Study guide: a nanobody against an HNH endonuclease

How does a small binder hold a surface that offers several kinds of chemistry at once? The target is an HNH endonuclease from Bacteroides, a member of a family of metal-dependent enzymes that cut DNA. The site mixes acidic side chains, which call for positive charge or hydrogen bonds, with aromatic rings, which call for flat or greasy partners, and with loops whose exposed backbone can also be hydrogen-bonded. A binder has to answer all three within a few loops.

The binder is a nanobody, whose three variable loops (CDR1, CDR2 and CDR3) do most of the touching. Every structure and every binding verdict below is computed, not measured.

Target sequence: MKVKNINGPENYYYPKGCKSWIEFWEKKKKPIQLVINCPACNTTIRQDKVEAAHVHKAEGKDNAEYIVPVCEHCSTRDSIYSVKDSLLLAVPE
Starting nanobody: QVQLQESGGGLVQAGGSLRLSCAASGSTDYIFSMGWYRQAPGKQREFVAISHRPYIGYAGSVKGRFTISRDNAKNTVYLQMNSLEPEDTAVYYCNVITRDGRYWGQGTQVTVSA

Here is the predicted structure of the unmutated complex.
């Protein structure tokens, strides 16, 4: 899936019951393998350095917001990148 | 390309209220986020409030006094500022995030006199 970062303002909100968006992703994707290589650039990621990127699908008419675990660099890039569809988690409406 | 039109700034006495407005025009693409930042003279720009549907967030210093609201049909965000203090004096900037990027307004001056 081609996605683009929403590159938004500082994240001052989280889903109820979570301390971070990456915690939310992990709770919803159980059982999962840990993300050890960035799904966007294939760089090895330390577990405490995994970022939840907020993205939209780059193509089509879907305006839904998704999160995906990536490296710090990919969480702030201003370009379209590809990630495996199964890693995308829709942000609750 | 998105153009932002801010209004509602001005001079008010401490304890007073102001309502800021910011209308987005140009692109009709989906708007993910509309929010407010401020910058006092000699200080860095700081976060005030954000509407990122369904989520709303506030800086600790304004929570309980300021209320953000959004009219998606008009692509307009509002900031109701109550119980204003001299420390709220700043240029207030609208910020909008769409599918194609992040946009900033020109700013509107808010001055709170003792």
């Amino acid at each position: 899936m081609k996605v683009k970062n929403i590159n938004g303002p500082e994240n001052y909100y989280y889903p109820k019951g979570c301390k971070s968006w990456i915690e939310f992703w992990e709770k919803k994707k159980k059982p999962i393998q840990l993300v050890i290589n960035c799904p966007a650039c294939n760089t090895t990621i330390r577990q405490d350095k995994v970022e939840a990127a907020h993205v939209h699908k780059a193509e089509g008419k879907d305006n839904a917001e998704y999160i995906v675990p990536v490296c710090e660099h990919c969480s702030t890039r201003d370009s379209i990148y590809s990630v495996k569809d199964s890693l995308l988690l829709a942000v609750p409406e | 390309q998105v153009q932002l039109q801010e209004s509602g700034g001005g001079l008010v006495q401490a304890g007073g209220s102001l309502r800021l407005s910011c209308a987005a025009s140009g692109s009709t693409d989906y708007i993910f986020s509309m929010g407010w930042y401020r910058q006092a003279p000699g200080k860095q720009r700081e976060f005030v409030a954000i509407s990122h549907r369904p989520y709303i967030g506030y800086a600790g210093s304004v929570k309980g006094r300021f209320t953000i609201s959004r009219d998606n049909a008009k692509n307009t965000v509002y900031l109701q500022m109550n119980s204003l203090e001299p420390e709220d004096t700043a240029v207030y900037y609208c910020n909008v995030i769409t599918r194609d990027g992040r946009y900033w307004g020109q700013g509107t001056q808010v001055t709170v006199s003792a």

Residues are numbered sequentially along each chain, not by an antibody scheme. Swaps are always in the binder. Each design is compared with the running best, which at the outset is the starting nanobody.

1. Q: True or false: H52Q/R102F is predicted to make a weaker binder than the running best. In CDR2, H52 packs against the target's Y13 and E65 and hydrogen-bonds to E65. In CDR3, R102 only grazes target N7 and G8.
A: True, and by a wide margin in the prediction. The model no longer places the binder with confidence, so there are no new contacts to read. Glutamine is polar but lacks histidine's ring, which may cost packing on Y13; the two swaps cannot be separated. The running best is unchanged.

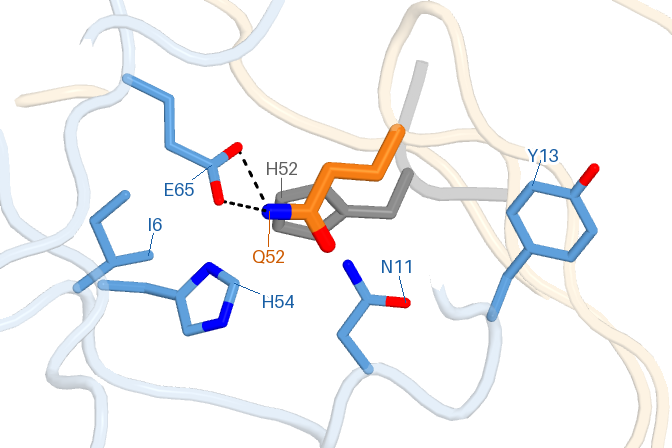
H52Q in close-up, with the old side chain gray, the new one orange, and target residues including Y13, H54 and E65 in blue. In every panel, a dashed line is a polar contact in that particular model; the description keeps to bonds found in a majority of the models.

2. Q: Identify the predicted impact of I97Y/R102V on binding strength. Both residues are in CDR3: I97 packs on the target's I6, and R102 lightly touches N7 and G8.
A: Predicted strength drops sharply, and no reliable pose remains. Tyrosine is much bulkier than isoleucine and may not fit beside I6, while valine gives up arginine's charge. Either swap could be responsible. The running best stands.

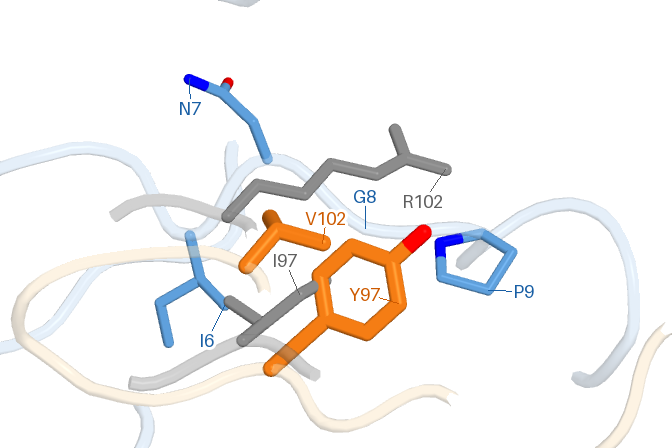
I97Y and R102V in close-up, near target residues I6, N7, G8 and P9.

3. Q: Assess whether I97F/R102N is expected to damage binding. The same two CDR3 residues change, from the same starting contacts: I97 on target I6, R102 brushing N7 and G8.
A: It is, severely: the predicted complex loses its definition. Phenylalanine is greasy like isoleucine but larger, so size at position 97 is again a plausible problem, though R102N may share the blame. The running best is kept.

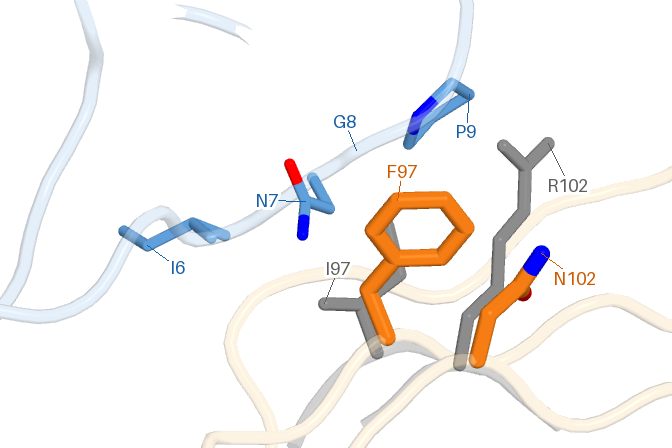
I97F and R102N laid onto the earlier design's pose, with target residues I6, N7, G8 and P9.

4. Q: Classify the predicted effect of Y55L/I97Q on binding as increased, decreased or unchanged. Y55, in CDR2, packs against the target's Y13, W21 and V91; I97, in CDR3, packs on I6.
A: Decreased, by a large predicted margin, with the binding pose left uncertain. Leucine has no aromatic ring to set against Y13 and W21, and glutamine puts a polar group beside greasy I6. The pair does not show which matters more. The running best carries on.

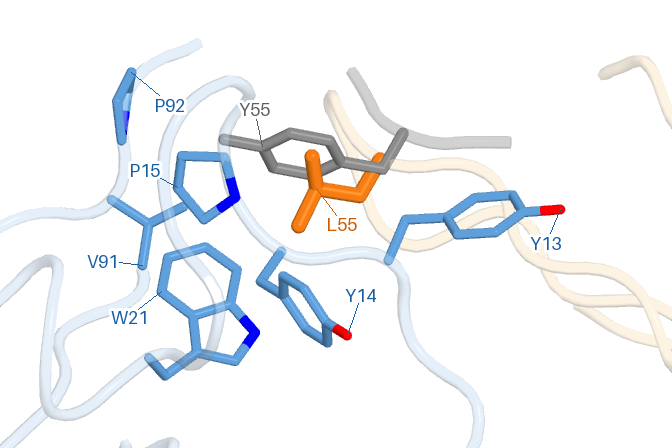
Y55L in close-up, with target residues Y13, Y14, P15, W21, V91 and P92.

5. Q: True or false: Y30V/Y55L is predicted to weaken the binder. Y30, in CDR1, packs on the target's N63; Y55 in CDR2 covers Y13, W21 and V91.
A: True; the predicted loss is large, and the model cannot settle on how the binder sits. Both swaps remove an aromatic ring, so lost ring contacts are a reasonable suspicion, without saying whose. The running best holds.

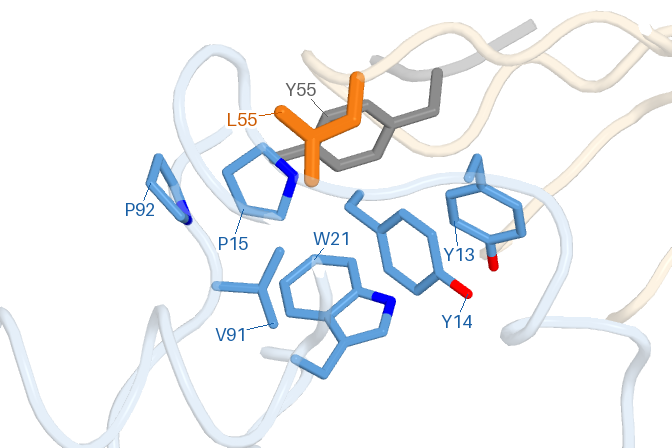
Y55L in close-up, as paired with Y30V, with target residues Y13, Y14, P15, W21, V91 and P92.

6. Q: Identify the predicted impact of Y30R/F32Y/P54K/Y55I on binding strength. In CDR1, Y30 packs on the target's N63 and F32 on I6 and H56. In CDR2, P54 packs on E93 and Y55 on Y13, W21 and V91.
A: Predicted strength is about the same, so the running best is not replaced. R30 still packs on N63. Y32 packs on I6 and N63 and hydrogen-bonds to N63's backbone. K54 packs on E93 and hydrogen-bonds to its backbone, while I55 rests on Y13, Y14, P15 and W21. Unchanged R53 gains a salt bridge with E65, but I97 loses I6, and R99 trades its backbone hydrogen bond to H56 for a side-chain one. Gains and losses may roughly cancel.

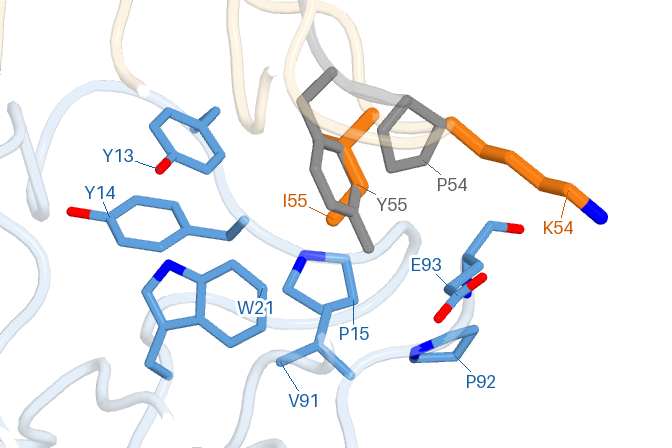
P54K and Y55I in close-up, with target residues Y13, Y14, P15, W21, V91, P92 and E93.

7. Q: Assess whether P54E/R99N is expected to damage binding. P54, in CDR2, packs on the target's E93. R99, in CDR3, packs on H56 and bonds to it through its own backbone; its side chain hydrogen-bonds to N63 and to the backbone of K57 and D62.
A: It is, badly, and the predicted pose dissolves. Asparagine is shorter than arginine and uncharged, so it probably cannot replace that network; a glutamate facing E93 could add repulsion. The contributions stay entangled, and the running best remains.

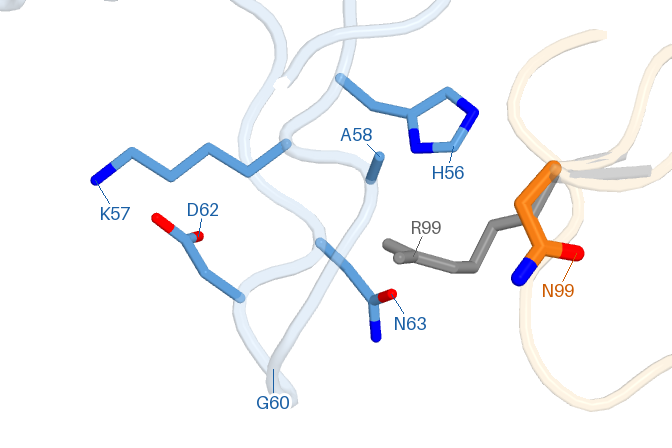
R99N laid onto the earlier design's pose, with target residues H56, K57, A58, G60, D62 and N63.

8. Q: Classify the predicted effect of P54K/G57A on binding as increased, decreased or unchanged. Both sit in CDR2: P54 packs on the target's E93, and G57 has no steady contact.
A: Increased. K54 packs on E93 and hydrogen-bonds to its backbone, A57 now packs on Y12, and neighboring R53 packs on E65, although Y55 lets go of W21 and V91. A positive lysine beside an acidic residue is a likely help, but alanine's added contact may matter too. Both swaps are carried forward in the new running best.

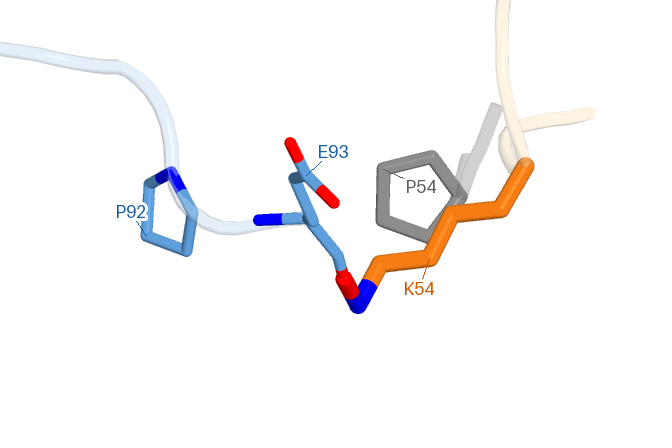
P54K in close-up, with target residues P92 and E93.

9. Q: True or false: D100E/G101I is predicted to make a weaker binder. In CDR3, D100 hydrogen-bonds to the target's K4 through its backbone, and G101 just touches K4.
A: True; it is predicted to be weaker, though the pose survives. E100 keeps the backbone bond, while I101 has no steady contact. A bulky, greasy isoleucine in place of glycine may strain the loop, but the contacts alone do not prove it. The running best keeps D100 and G101.

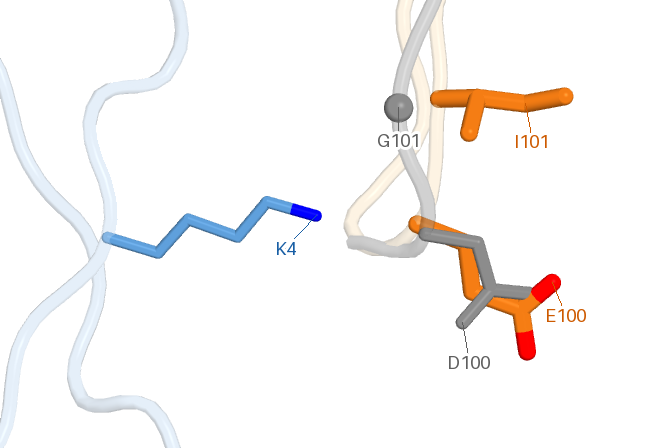
D100E and G101I in close-up, with target residue K4.

10. Q: Identify the predicted impact of Y30L/Y55L/I97L/R102Q on binding strength. Y30 packs on the target's N63, Y55 on Y13 and I97 on I6, while R102 hydrogen-bonds to the backbone of N7.
A: Predicted strength falls steeply, and the interface can no longer be modelled with confidence. Two aromatic rings and one positive charge go at once, which could plausibly undo several contacts together. No single swap can be blamed, and the running best is untouched.

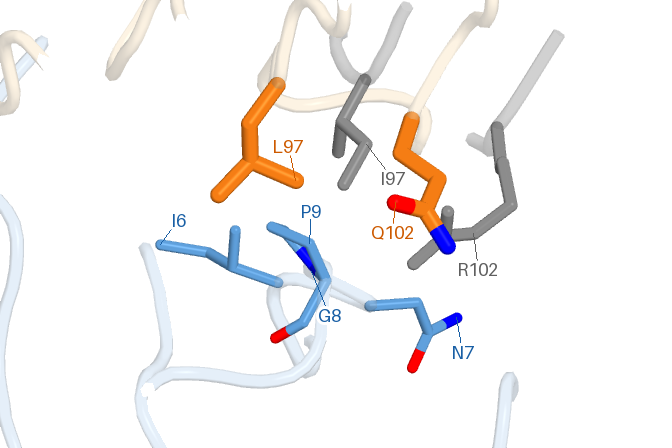
I97L and R102Q in close-up, with target residues I6, N7, G8 and P9.

11. Q: Assess whether D29S/H52R/A59I/D100E is expected to damage binding. H52 packs on the target's P9, Y13 and E65 and hydrogen-bonds to E65. D100 makes a backbone hydrogen bond to K4. D29, in CDR1, and A59, in CDR2, have no steady contact.
A: It is not; binding is predicted to improve. R52 forms salt bridges with both E10 and E65, packs on I6 and E10, and hydrogen-bonds to Y13 and to N7's backbone. S29 and E100 make only slight contact, and I59 none that lasts. Elsewhere F47 gains P9, I50 gains Y13 and Y55 regains W21, while R102 loses its bond to N7. Arginine's positive charge between two acids is the likeliest help, but the four swaps arrive together. All four join the running best.

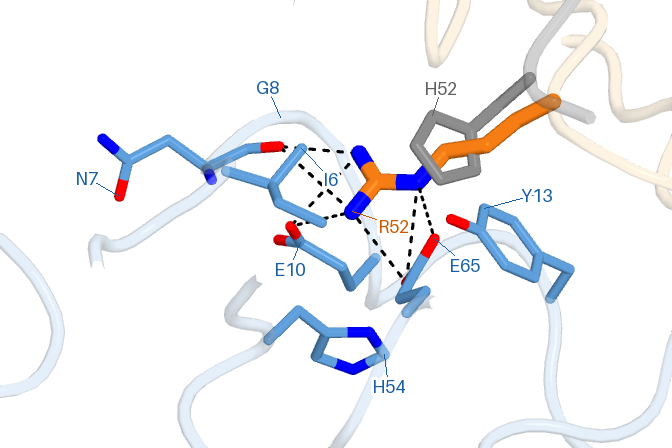
H52R in close-up, with target residues including E10, Y13 and E65.

12. Q: Classify the predicted effect of R53K/Y55V on binding as increased, decreased or unchanged. In CDR2, R53 packs on the target's E65 and forms a salt bridge with E93; Y55 packs on Y13 and W21.
A: Decreased. K53 only skims N63 and A64, and V55 keeps Y13 but not W21. R52 also loses its hydrogen bonds to Y13 and N7's backbone, and I50 loses Y13; new bonds from R99 to A58's backbone and from E100's backbone to K4 do not make up for it in the prediction. Valine's lack of a ring may explain the lost W21 contact. The running best stays put.

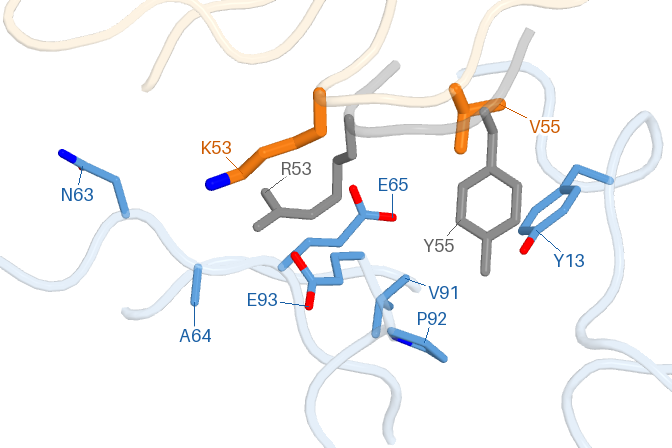
R53K and Y55V in close-up, with target residues including Y13, E65 and E93.

13. Q: True or false: I50L/R99E is predicted to weaken the binder. I50, in CDR2, packs on the target's P9 and Y13. R99 packs on H56 and hydrogen-bonds to N63 and to the backbone of K57 and D62.
A: True, with a large predicted loss and no dependable pose. Glutamate reverses arginine's charge close to acidic D62, a likely source of repulsion. I50L is a milder change, but its share is unknown. The running best continues.

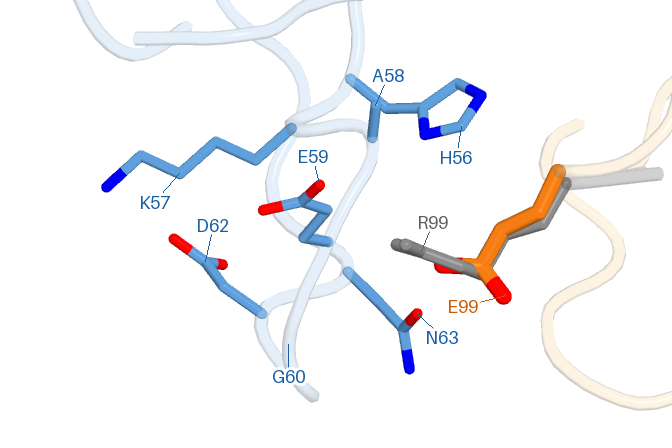
R99E laid onto the earlier design's pose, with target residues H56, K57, A58, E59, G60, D62 and N63.

14. Q: Identify the predicted impact of Y30S/R53T/I97F/R102I on binding strength. Y30 packs on the target's N63, R53 on E65 with a salt bridge to E93, and I97 on I6; R102 lightly touches I6 and N7.
A: Predicted strength decreases greatly, and the model loses track of the binding mode. Two arginines give way to uncharged residues at an acidic site, which may contribute, but four simultaneous swaps leave the cause open. The running best is retained.

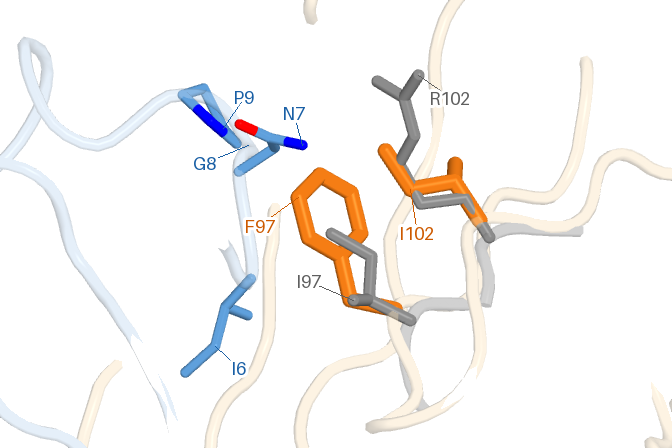
I97F and R102I laid onto the earlier design's pose, with target residues I6, N7, G8 and P9.

15. Q: Assess whether R53G/I97V is expected to damage binding. R53 packs on the target's E65 and has a salt bridge with E93; I97 packs on I6.
A: It is not; the design is predicted to bind better. Yet G53 has no steady contact, V97 touches I6 only lightly, and I50 loses Y13. The visible contacts therefore do not explain the gain, nor say which swap brings it. Both enter the new running best.

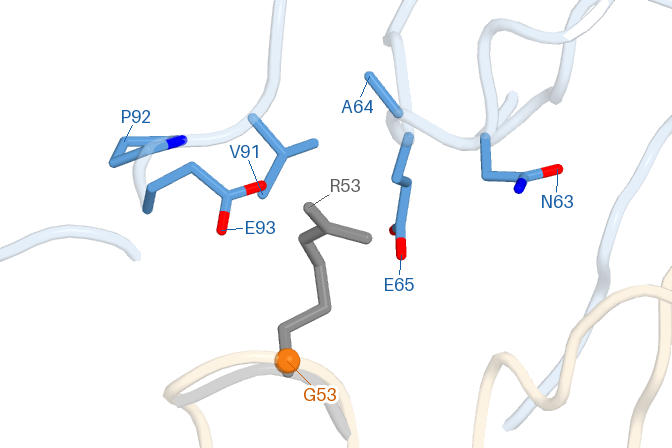
R53G in close-up, with target residues N63, A64, E65, V91, P92 and E93.

16. Q: Classify the predicted effect of Y30G/Y58Q on binding as increased, decreased or unchanged. Y30 packs on the target's N63, and Y58, in CDR2, makes slight contact with Y12.
A: Decreased, and heavily; the predicted pose falls apart. Glycine has no side chain to cover N63, and glutamine has no ring to offer Y12. Which loss counts for more is unresolved. The running best is unchanged.

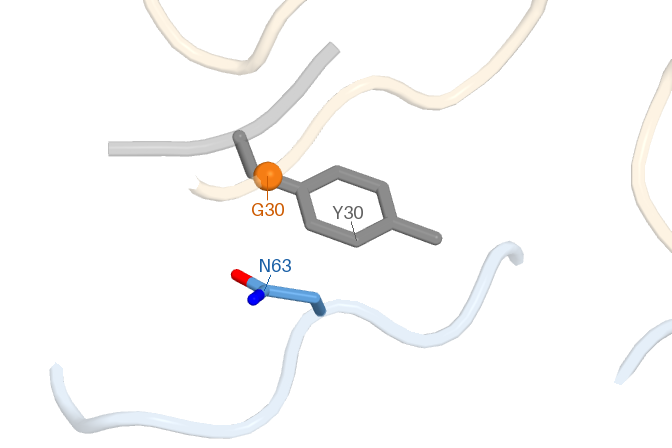
Y30G in close-up, with target residue N63.

The overall best is therefore the design carrying D29S/H52R/R53G/P54K/G57A/A59I/I97V/D100E, predicted to bind far better than the starting nanobody.

Final sequence: QVQLQESGGGLVQAGGSLRLSCAASGSTSYIFSMGWYRQAPGKQREFVAISRGKYIAYIGSVKGRFTISRDNAKNTVYLQMNSLEPEDTAVYYCNVVTREGRYWGQGTQVTVSA

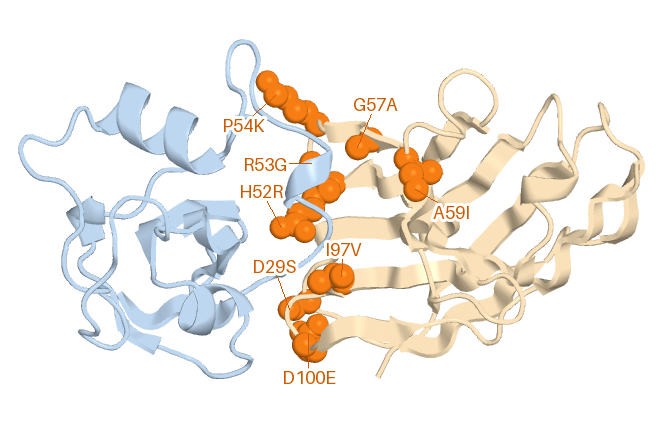
The whole final complex, target pale blue and binder pale orange, with side chains that differ from the start shown as orange spheres.

What does this target want from a binder? The predictions favor positive charge placed against its acids. Arginine at 52 reaches E10 and E65, and lysine at 54 sits by E93; glutamate at 54 appears only in a failing pair. Arginine at 99 looks central, bonding to N63 and the backbone of K57 and D62, and both replacements tried there, asparagine and glutamate, come with large predicted losses.

They also favor aromatic and compact greasy contacts. Keep tyrosine at 55 against Y13 and W21: leucine and valine accompany losses, though isoleucine holds level in a group of four. F32 covers I6 and H56, F47 covers P9 and Y12, I50 packs on P9, and alanine at 57 meets Y12 and Y13. Tyrosine at 30 is the safer choice beside N63, although arginine is tolerated in that same group.

At 97, isoleucine or valine suits I6; tyrosine, phenylalanine, glutamine and leucine appear only in losing sets. Arginine at 102 is best left alone, since every replacement coincides with a collapse, though its contacts are too slight to say why. Position 53 is a caution: glycine fares well despite giving up a salt bridge, so counting contacts is not enough. Because swaps always came in groups, these remain leanings, not proofs.